The site on this target, a bacterial BMC domain-containing protein, poses a problem of mixed chemistry. Aliphatic side chains on its helices and strands form a greasy surface, bordered by charged residues and loops with exposed backbone. A binder, here an antibody Fv, has to cover the nonpolar part while accommodating the polar rim. All structures and binding outcomes below are predictions based on modeled interfaces, not measurements.

Target: MKAIGMIETKGLVGAIEAVDSMVKSANVEVLGLQQSGGGLVAVFVQGDVGAVKAAIDAGAASVKKVSEIVSVHIIARPSEETMKVLPAWDKPAKGK

Starting Fv: VH: EVQLEESGPELVKPGASVKISCKASGYNITSYLMNWLRQKPGQGLEWIGWVYRFLIVYNEKFKDKATLTADTSSSIVYMHLSSLTSDDNAVYFCTRLDLLSEEDYWGEGTLLTVSS VL: DILMTQTPLSLPVSLGDQASISCRSSQSLLYSKDDNDLEWYLQKPGQSPTLLIYKASNRASGVPDRFSGSGSGTDFTLKISRVEAEDLGVYYCFQLFSPPATFGAGTKLEVK

In silico complex, binder last:
Amino acid sequence: MKAIGMIETKGLVGAIEAVDSMVKSANVEVLGLQQSGGGLVAVFVQGDVGAVKAAIDAGAASVKKVSEIVSVHIIARPSEETMKVLPAWDKPAKGK
Amino acid sequence: EVQLEESGPELVKPGASVKISCKASGYNITSYLMNWLRQKPGQGLEWIGWVYRFLIVYNEKFKDKATLTADTSSSIVYMHLSSLTSDDNAVYFCTRLDLLSEEDYWGEGTLLTVSS
Amino acid sequence: DILMTQTPLSLPVSLGDQASISCRSSQSLLYSKDDNDLEWYLQKPGQSPTLLIYKASNRASGVPDRFSGSGSGTDFTLKISRVEAEDLGVYYCFQLFSPPATFGAGTKLEVK
Repeated sequence: MKAIGMIETKGLVGAIEAVDSMVKSANVEVLGLQQSGGGLVAVFVQGDVGAVKAAIDAGAASVKKVSEIVSVHIIARPSEETMKVLPAWDKPAKGK
Repeated sequence: EVQLEESGPELVKPGASVKISCKASGYNITSYLMNWLRQKPGQGLEWIGWVYRFLIVYNEKFKDKATLTADTSSSIVYMHLSSLTSDDNAVYFCTRLDLLSEEDYWGEGTLLTVSS
Repeated sequence: DILMTQTPLSLPVSLGDQASISCRSSQSLLYSKDDNDLEWYLQKPGQSPTLLIYKASNRASGVPDRFSGSGSGTDFTLKISRVEAEDLGVYYCFQLFSPPATFGAGTKLEVK
């Protein structure tokens, strides 16, 4: 199983900054965004554990410049049961 | 110079589908959120959803009505509207509403008329 | 969903009057210590909306200084110091702090 990383921010501004920074900084796939209530927005990424750690470090550093981080999590080896509790996202819009 | 060019007015029958386009020029569309809004005659504005890079976020109200896609190579964002009824009569706007920018850009709007 | 409540819904004025429009959000729009994800738009008849104020208090490019925005958290105000004919139309507050993005119902600024 690939590793999963998450950054949760206060509002969408931080979430968008996190996406941009993480994708530019490491070879990770953005799984999606999830609202967790109270205006909190979480961004989920997946990739090799080293890439996820690098993405989360870069993303958190960038988000702190523009917004408030609520939480950060990395699951290096998620179980099949863990994967089942993640939101089911549609495929992102295709970019060419 | 940033421009958003929407496809022209649509007149369709109930039950049909339509695909509205928004061609962006003067910037890289992967750098900004592209939003879709609608405005029914004499009413306020409703947010349908946005596209950003690989992400799409929908207003739950429109999740079964609208499908958003993008072709980054041609700089066009699309909105497919299905199972149209007269309740879908509105002007549909594409907009660049970027949370990290002090500037917004709007298409001229696409008038959709669903006639009986 | 974040509810955006504008008051008044209709604001008749004489040209040259001061106008004040309130917007209240159902939850805080602060995304950092000092910044609010709150915008004000003006829509003139037959036109697309245009941005007036971003981050609650910053005037967009080309917006006259008679427009000012204030407020933080859940309570926001747009003021027009002296209303001109070109200011007539419908004013909307808007948040994209948390999806779904929402607008207020609008305030129609019109001549008495």

Binder residues carry H: (heavy) or L: (light), and target residues have no prefix. Numbering runs sequentially along each chain. Initially, the heavy chain covers Leu12, Val13, Ile16, Val19 and the strand around Leu33, with a salt bridge from H:Arg53 to Asp20. The light chain meets Lys10 through Val13, Gln35, Gly39, Ser67 and Glu68. Each mutant is compared with the baseline, the best design so far.

## Mutant 1

With H:L55F, L:Y31F and L:S32G, predicted affinity worsens sharply. No reliable complex emerges, so explanations are tentative. In CDR-H2, H:Leu55 fits against Val19, Val30, Gly32 and Leu33, where a ring may be too bulky. In CDR-L1, position 31 loses its hydroxyl, and glycine may loosen the loop beside Val66 and Ser67.

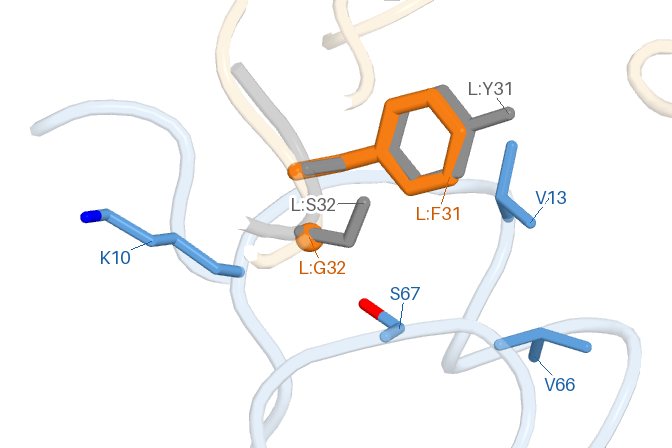
L:Y31F and L:S32G near Val13, Val66 and Ser67, with old side chains gray, new ones orange and target residues blue. Here and below, any dashes link polar atoms that lie close in one sampled model; the text counts only contacts that most of the models share.

## Mutant 2

The H:F54L, L:Y31W, L:P99V mutant is predicted to bind far more weakly than the baseline. Its placement is uncertain. Tryptophan may crowd the space between Val13 and Ser67, while valine removes proline's constraint on CDR-L3 beside Gln35. H:Phe54 only grazes Pro92 in the baseline.

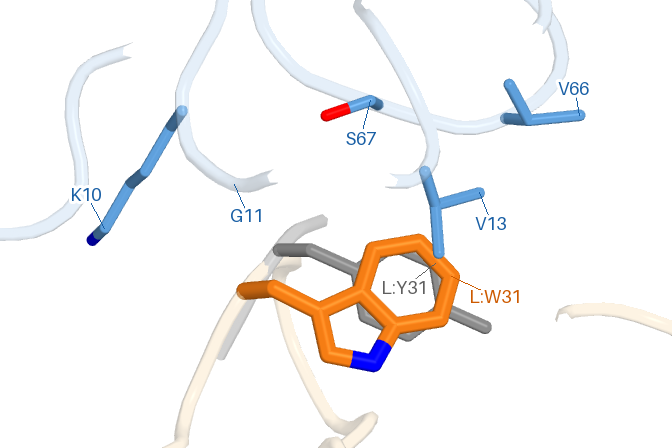
L:Y31W beside Val13, Val66 and Ser67.

## Mutant 3

When H:L33V, H:Y52I and L:F97Y are introduced, the modeled complex is much weaker. No dependable pose is found. The shorter heavy-chain residues may fall short of Ile16, and tyrosine adds a hydroxyl to a ring already lying against Lys10, Gly11 and Gly39.

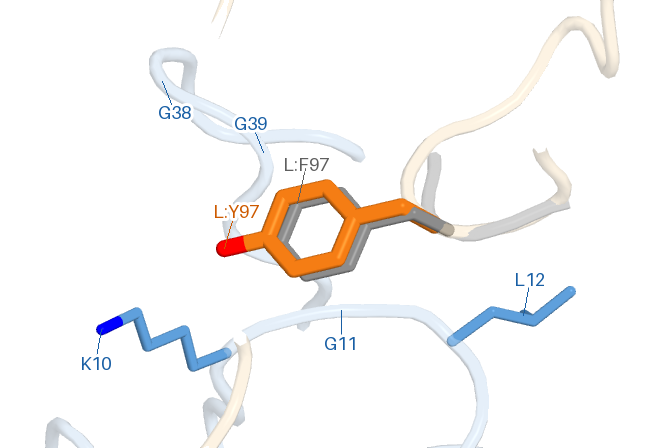
L:F97Y near Lys10, Gly11 and Gly39, laid onto the earlier design's pose.

## Mutant 4

Predicted binding of the H:F54V, H:L99I, L:D37F mutant is severely impaired. The model cannot place it with confidence. Isoleucine may fit Leu12 and Val13 less well than CDR-H3's leucine, and phenylalanine adds bulk where L:Asp37 just reaches Val13. Position 54 gives up only marginal contact with Pro92.

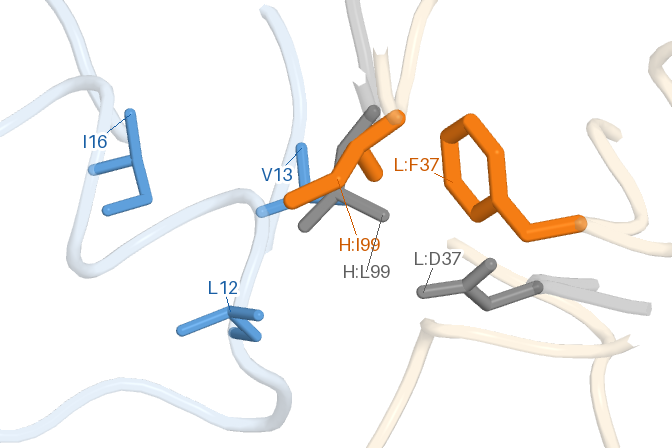
H:L99I and L:D37F near Leu12, Val13 and Ile16.

## Mutant 5

Introducing H:S31D, L:S32N and L:S98T increases predicted affinity. Where serine hardly engages the target, L:Asn32 hydrogen-bonds to the Val66 backbone and rests against Ser67, plausibly because its amide reaches farther. L:Thr98 trades a hydrogen bond to Gln35 for packing on Gly39. H:Asp31, like the serine before it, makes no stable contact. All three changes enter the baseline.

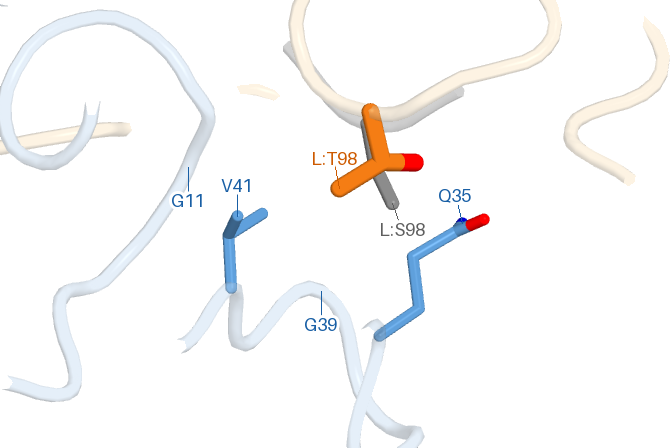
L:S98T near Gln35, Gly39 and Val41.

## Mutant 6

With H:Y52N, H:F54L and L:L30F, predicted affinity drops steeply. The pose is unresolved. Asparagine replaces the ring covering Ile16 and Val19 with a small polar group, probably a poor match for those hydrocarbons. The other two positions only brush Pro92 and Lys10 in the baseline.

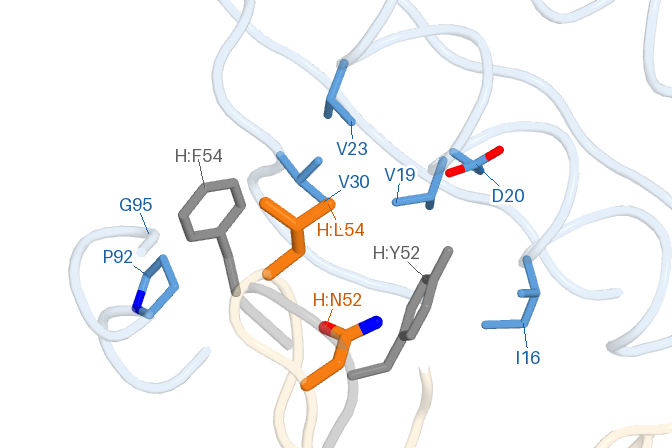
H:F54L and H:Y52N near Ile16, Val19 and Pro92, laid onto the earlier design's pose.

## Mutant 7

The H:L99F, L:N32T, L:F97L mutant is expected to bind far less well than the baseline. H:Phe99 adds Ile16 to its contacts with Leu12 and Val13, but L:Thr32 loses the hydrogen bond to Val66. L:Leu97 retains Gly11 and the backbone bond to Leu12 while releasing Lys10 and Gly39. A flat ring may cover this glycine-rich surface better than a branched chain.

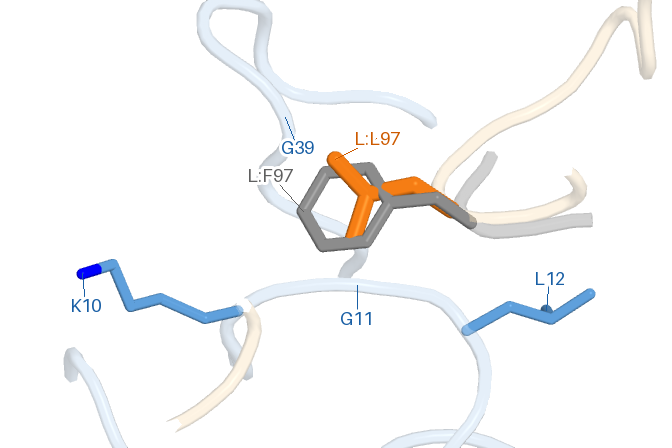
L:F97L beside Lys10, Gly11, Leu12 and Gly39.

## Mutant 8

When H:Y52I, L:D37V and L:L96I are introduced, modeled binding is much weaker. There is no trustworthy pose to inspect. All three replacements branch at the beta carbon, which may alter loop shape near Ile16, Val13 and Leu12, respectively. Hydrophobicity alone does not appear to suffice.

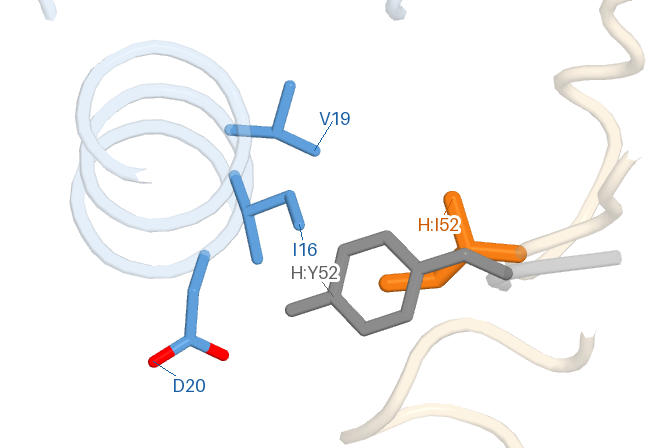
H:Y52I near Ile16, Val19 and Asp20.

## Mutant 9

Predicted binding of the H:F54T, L:D37E, L:F97V mutant is heavily impaired. It has no well-defined placement. Valine is probably too small to span Lys10, Gly11 and Gly39, and glutamate may push a charge toward Val13. Threonine makes the contact point near Pro92 smaller and more polar.

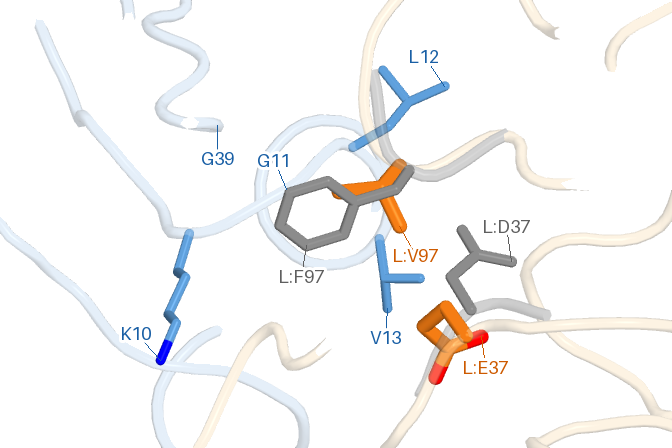
L:F97V and L:D37E near Gly11, Val13 and Gly39, laid onto the earlier design's pose.

## Mutant 10

Introducing L:D37L, L:F97D and L:P99Q greatly decreases predicted affinity. L:Leu37 now packs against Val13, and L:Gln99 shifts its packing from Gln35 to Leu12. L:Asp97 gains hydrogen bonds to the Leu12 and Val13 backbone but leaves Lys10 and Gly39. Elsewhere, H:Leu99 releases Leu12, L:Asn32 loses its Val66 bond, and L:Tyr31 exchanges a bond to Ser67 for one to Val66. The new bonds apparently cannot repay these losses and the cost of desolvating a carboxylate.

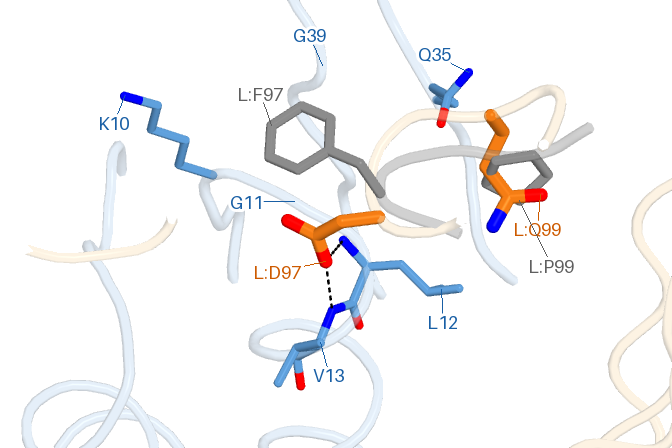
L:F97D and L:P99Q near Gly11, Leu12, Val13 and Gln35.

## Mutant 11

With H:Y52F, H:D98T and L:P99N, predicted affinity improves. H:Phe52 still covers Ile16 and Val19, suggesting that the hydroxyl is dispensable. L:Asn99 keeps the backbone bond to Gln35 and adds another through its amide. H:Thr98 removes a charge, though neither it nor the aspartate holds a target contact. Elsewhere, H:Asp31 forms a salt bridge with Lys24, H:Trp50 reaches Ile16, and H:Leu55 regains Val19. This mutant becomes the baseline.

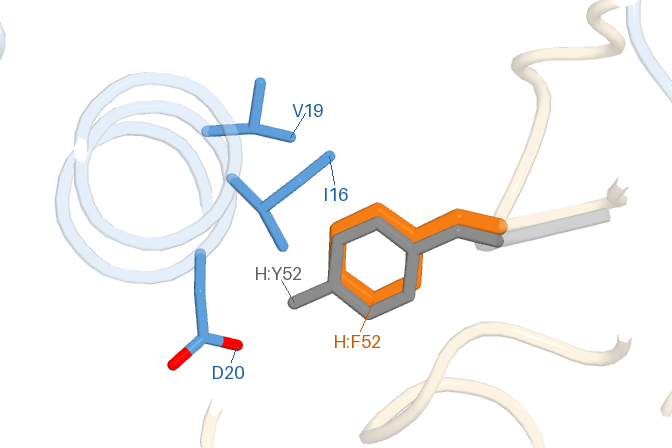
H:Y52F beside Ile16, Val19 and Asp20.

## Mutant 12

The H:F52A, H:R53Y, L:F97H mutant has far weaker predicted binding than the baseline. Alanine uncovers Ile16 and Val19, and H:Phe54 moves from Pro92 to Val19 as H:Leu55 leaves it. H:Tyr53 offers Asp20 a hydrogen bond in place of a salt bridge and loses Val23. L:His97 misses Lys10 and Gly39, suggesting that a smaller, polar ring is an inadequate substitute.

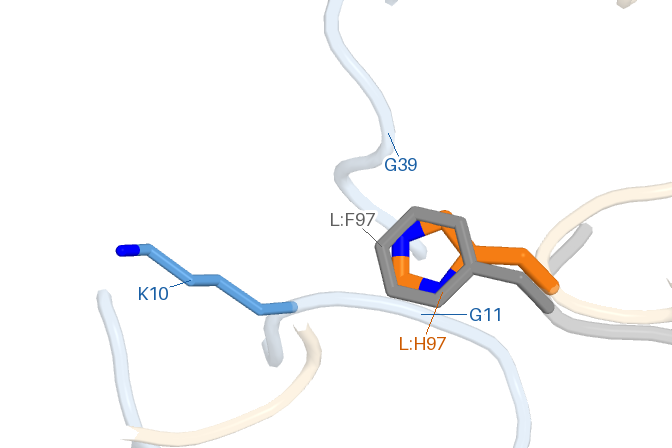
L:F97H near Lys10, Gly11 and Gly39.

## Mutant 13

When L:Y31Q, L:L96F and L:N99G are introduced, the computed complex is much weaker. L:Gln31 preserves the backbone bonds to Ser67 and Glu68 but loses packing on Val13, Val66 and Ser67, which implies that the ring itself contributes. L:Phe96 still meets Leu12. L:Gly99 keeps only its backbone bond to Gln35, although L:Thr98 gains a hydrogen bond there. The heavy chain also loses some contact with Pro92 and Ile16.

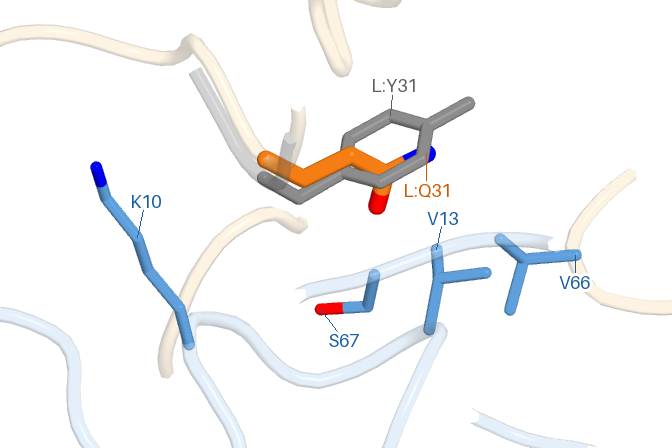
L:Y31Q near Val13, Val66 and Ser67.

## Mutant 14

Predicted binding of the H:F52P, H:L100W, L:Y31V mutant is badly impaired. Proline abandons Ile16 and Val19, while the bulky H:Trp100 lies against Val13 and Val66 instead of Ile16 and Glu17. L:Val31 retains only the backbone bond to Glu68. Two residues thus withdraw from Ile16, a likely cost alongside the loss of the tyrosine ring.

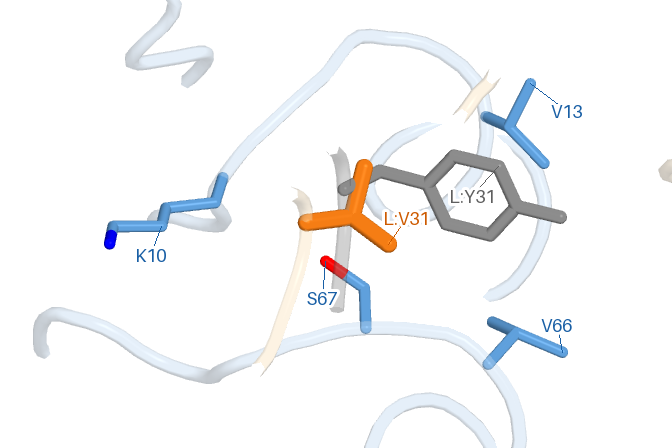
L:Y31V near Val13, Val66 and Ser67.

## Mutant 15

Introducing H:F52D, H:L55I and L:T98V sharply lowers predicted affinity. Aspartate leaves Ile16 and Val19, plausibly because a charge suits neither them nor nearby Asp20. H:Ile55 merely skims Val30, Leu33 and Pro92, losing leucine's close fit. L:Val98 adds packing on Gln35 and H:Phe54 reaches Val19 and Val23, but the Lys24 salt bridge and the contact of H:Trp50 with Leu33 disappear.

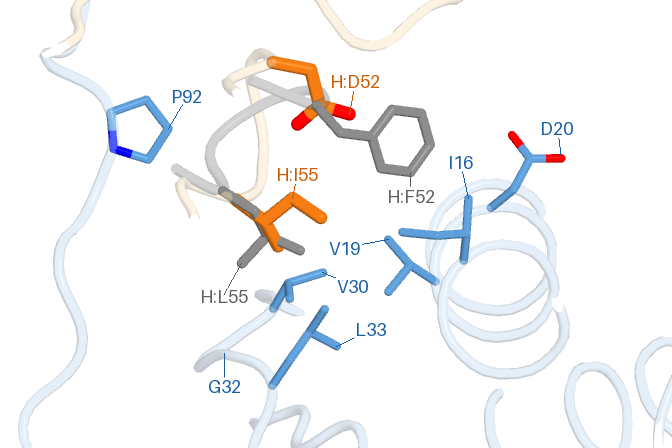
H:L55I and H:F52D near Ile16, Val19, Val30 and Leu33.

## Mutant 16

With H:D31S, H:L99S and L:N99P, predicted affinity falls markedly. H:Ser31 gives up the Lys24 salt bridge, while also removing a like charge near Asp20, and L:Pro99 lacks the extra bond to Gln35. H:Ser99 scarcely reaches Val13, where leucine covers Leu12, Val13 and Ile16, and H:Leu100 detaches from Ile16 and Glu17. CDR-H3 probably needs nonpolar bulk to hold this helix.

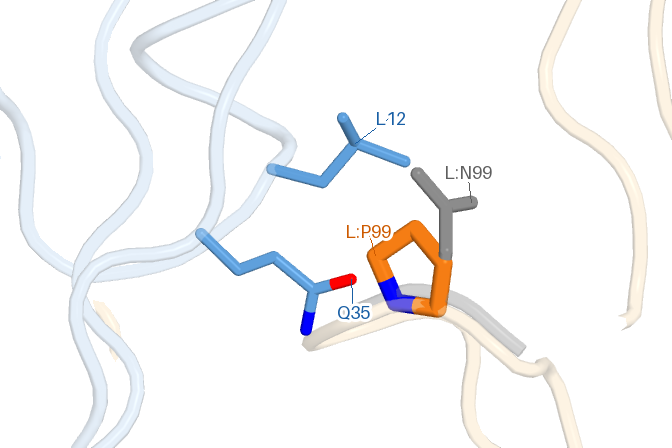
L:N99P near Leu12 and Gln35.

## Mutant 17

The H:T30N, H:L33M, H:F54V mutant is predicted to bind more strongly than the baseline. H:Val54 keeps Pro92 and adds Val30, though the backbone bond between H:Phe54 and Ala93 is lost. H:Met33 contacts Ile16 as leucine does, and position 30 stays out of steady contact. A compact side chain may suit position 54, but H:F54V also occurs in mutant 4, so it does not guarantee a gain. All three changes are carried forward.

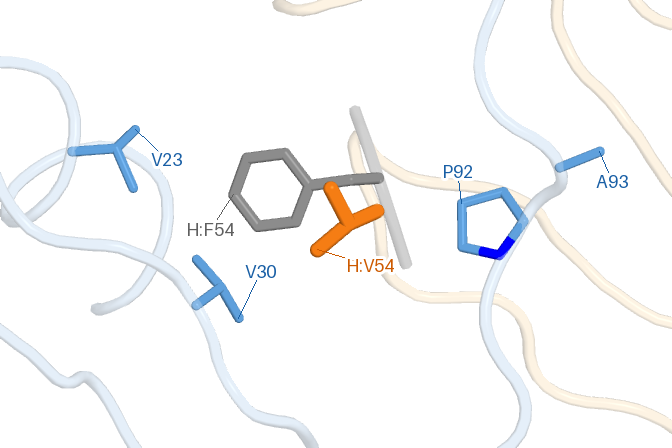
H:F54V near Val23, Val30, Pro92 and Ala93.

## Mutant 18

When H:I56M, H:L100N and L:L30Y are introduced, the modeled complex is far weaker. Its pose cannot be established. Asparagine puts an amide where leucine packs against Ile16 and Glu17, possibly weakening that nonpolar cover. The other changes affect residues only lightly touching Asp90 and Ala93, or Lys10.

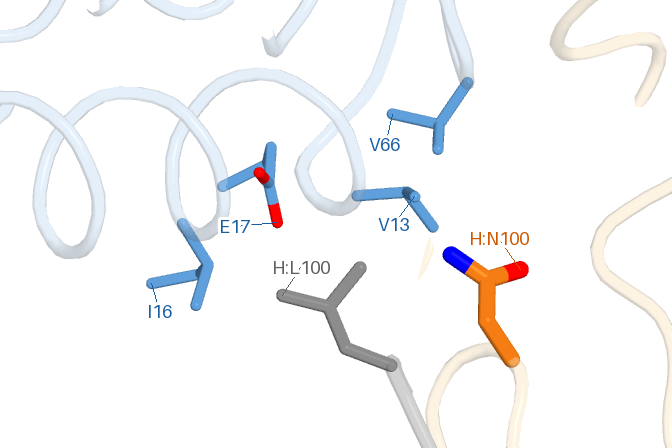
H:L100N near Val13, Ile16 and Glu17, laid onto the earlier design's pose.

## What the target wants

Mutant 17 is the best design overall, with a confidently modeled interface and much stronger predicted binding than the start. It carries H:T30N, H:S31D, H:L33M, H:Y52F, H:F54V, H:D98T, L:S32N, L:S98T and L:P99N.

Final Fv: VH: EVQLEESGPELVKPGASVKISCKASGYNINDYMMNWLRQKPGQGLEWIGWVFRVLIVYNEKFKDKATLTADTSSSIVYMHLSSLTSDDNAVYFCTRLTLLSEEDYWGEGTLLTVSS VL: DILMTQTPLSLPVSLGDQASISCRSSQSLLYNKDDNDLEWYLQKPGQSPTLLIYKASNRASGVPDRFSGSGSGTDFTLKISRVEAEDLGVYYCFQLFTNPATFGAGTKLEVK

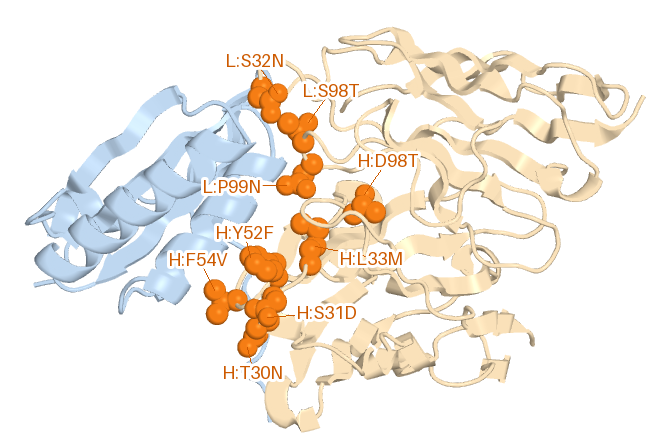
The final complex, with the target pale blue, the binder pale orange and side chains that differ from the start as orange spheres.

Because changes always occur in groups, preferences at single positions are inferences. The predictions favor nonpolar cover over Leu12, Val13, Ile16 and Val19, supplied by H:Met33, H:Trp50, H:Phe52, H:Leu99, H:Leu100 and L:Leu96. They favor leucine at H:55 against the Val30 to Leu33 strand, with a compact valine beside it. Aromatic rings are preferred at three places: phenylalanine or tyrosine at H:52, tyrosine at L:31 against Val13, Val66 and Ser67, and phenylalanine at L:97 across Lys10, Gly11 and Gly39.

At the rim, the predictions favor asparagine at L:32 for the Val66 backbone and aspartate at H:31 for Lys24, despite nearby Asp20. L:Thr98 and L:Asn99 sit by Gln35, although the extra amide bond of L:Asn99 is absent from the final model, as is the salt bridge from H:Arg53 to Asp20.

The predictions argue against removing the three rings, placing polar or charged groups on the nonpolar patch, and replacing well-fitted leucines with beta-branched or aromatic residues. New hydrogen bonds are not predicted to help in mutants that give up this packing.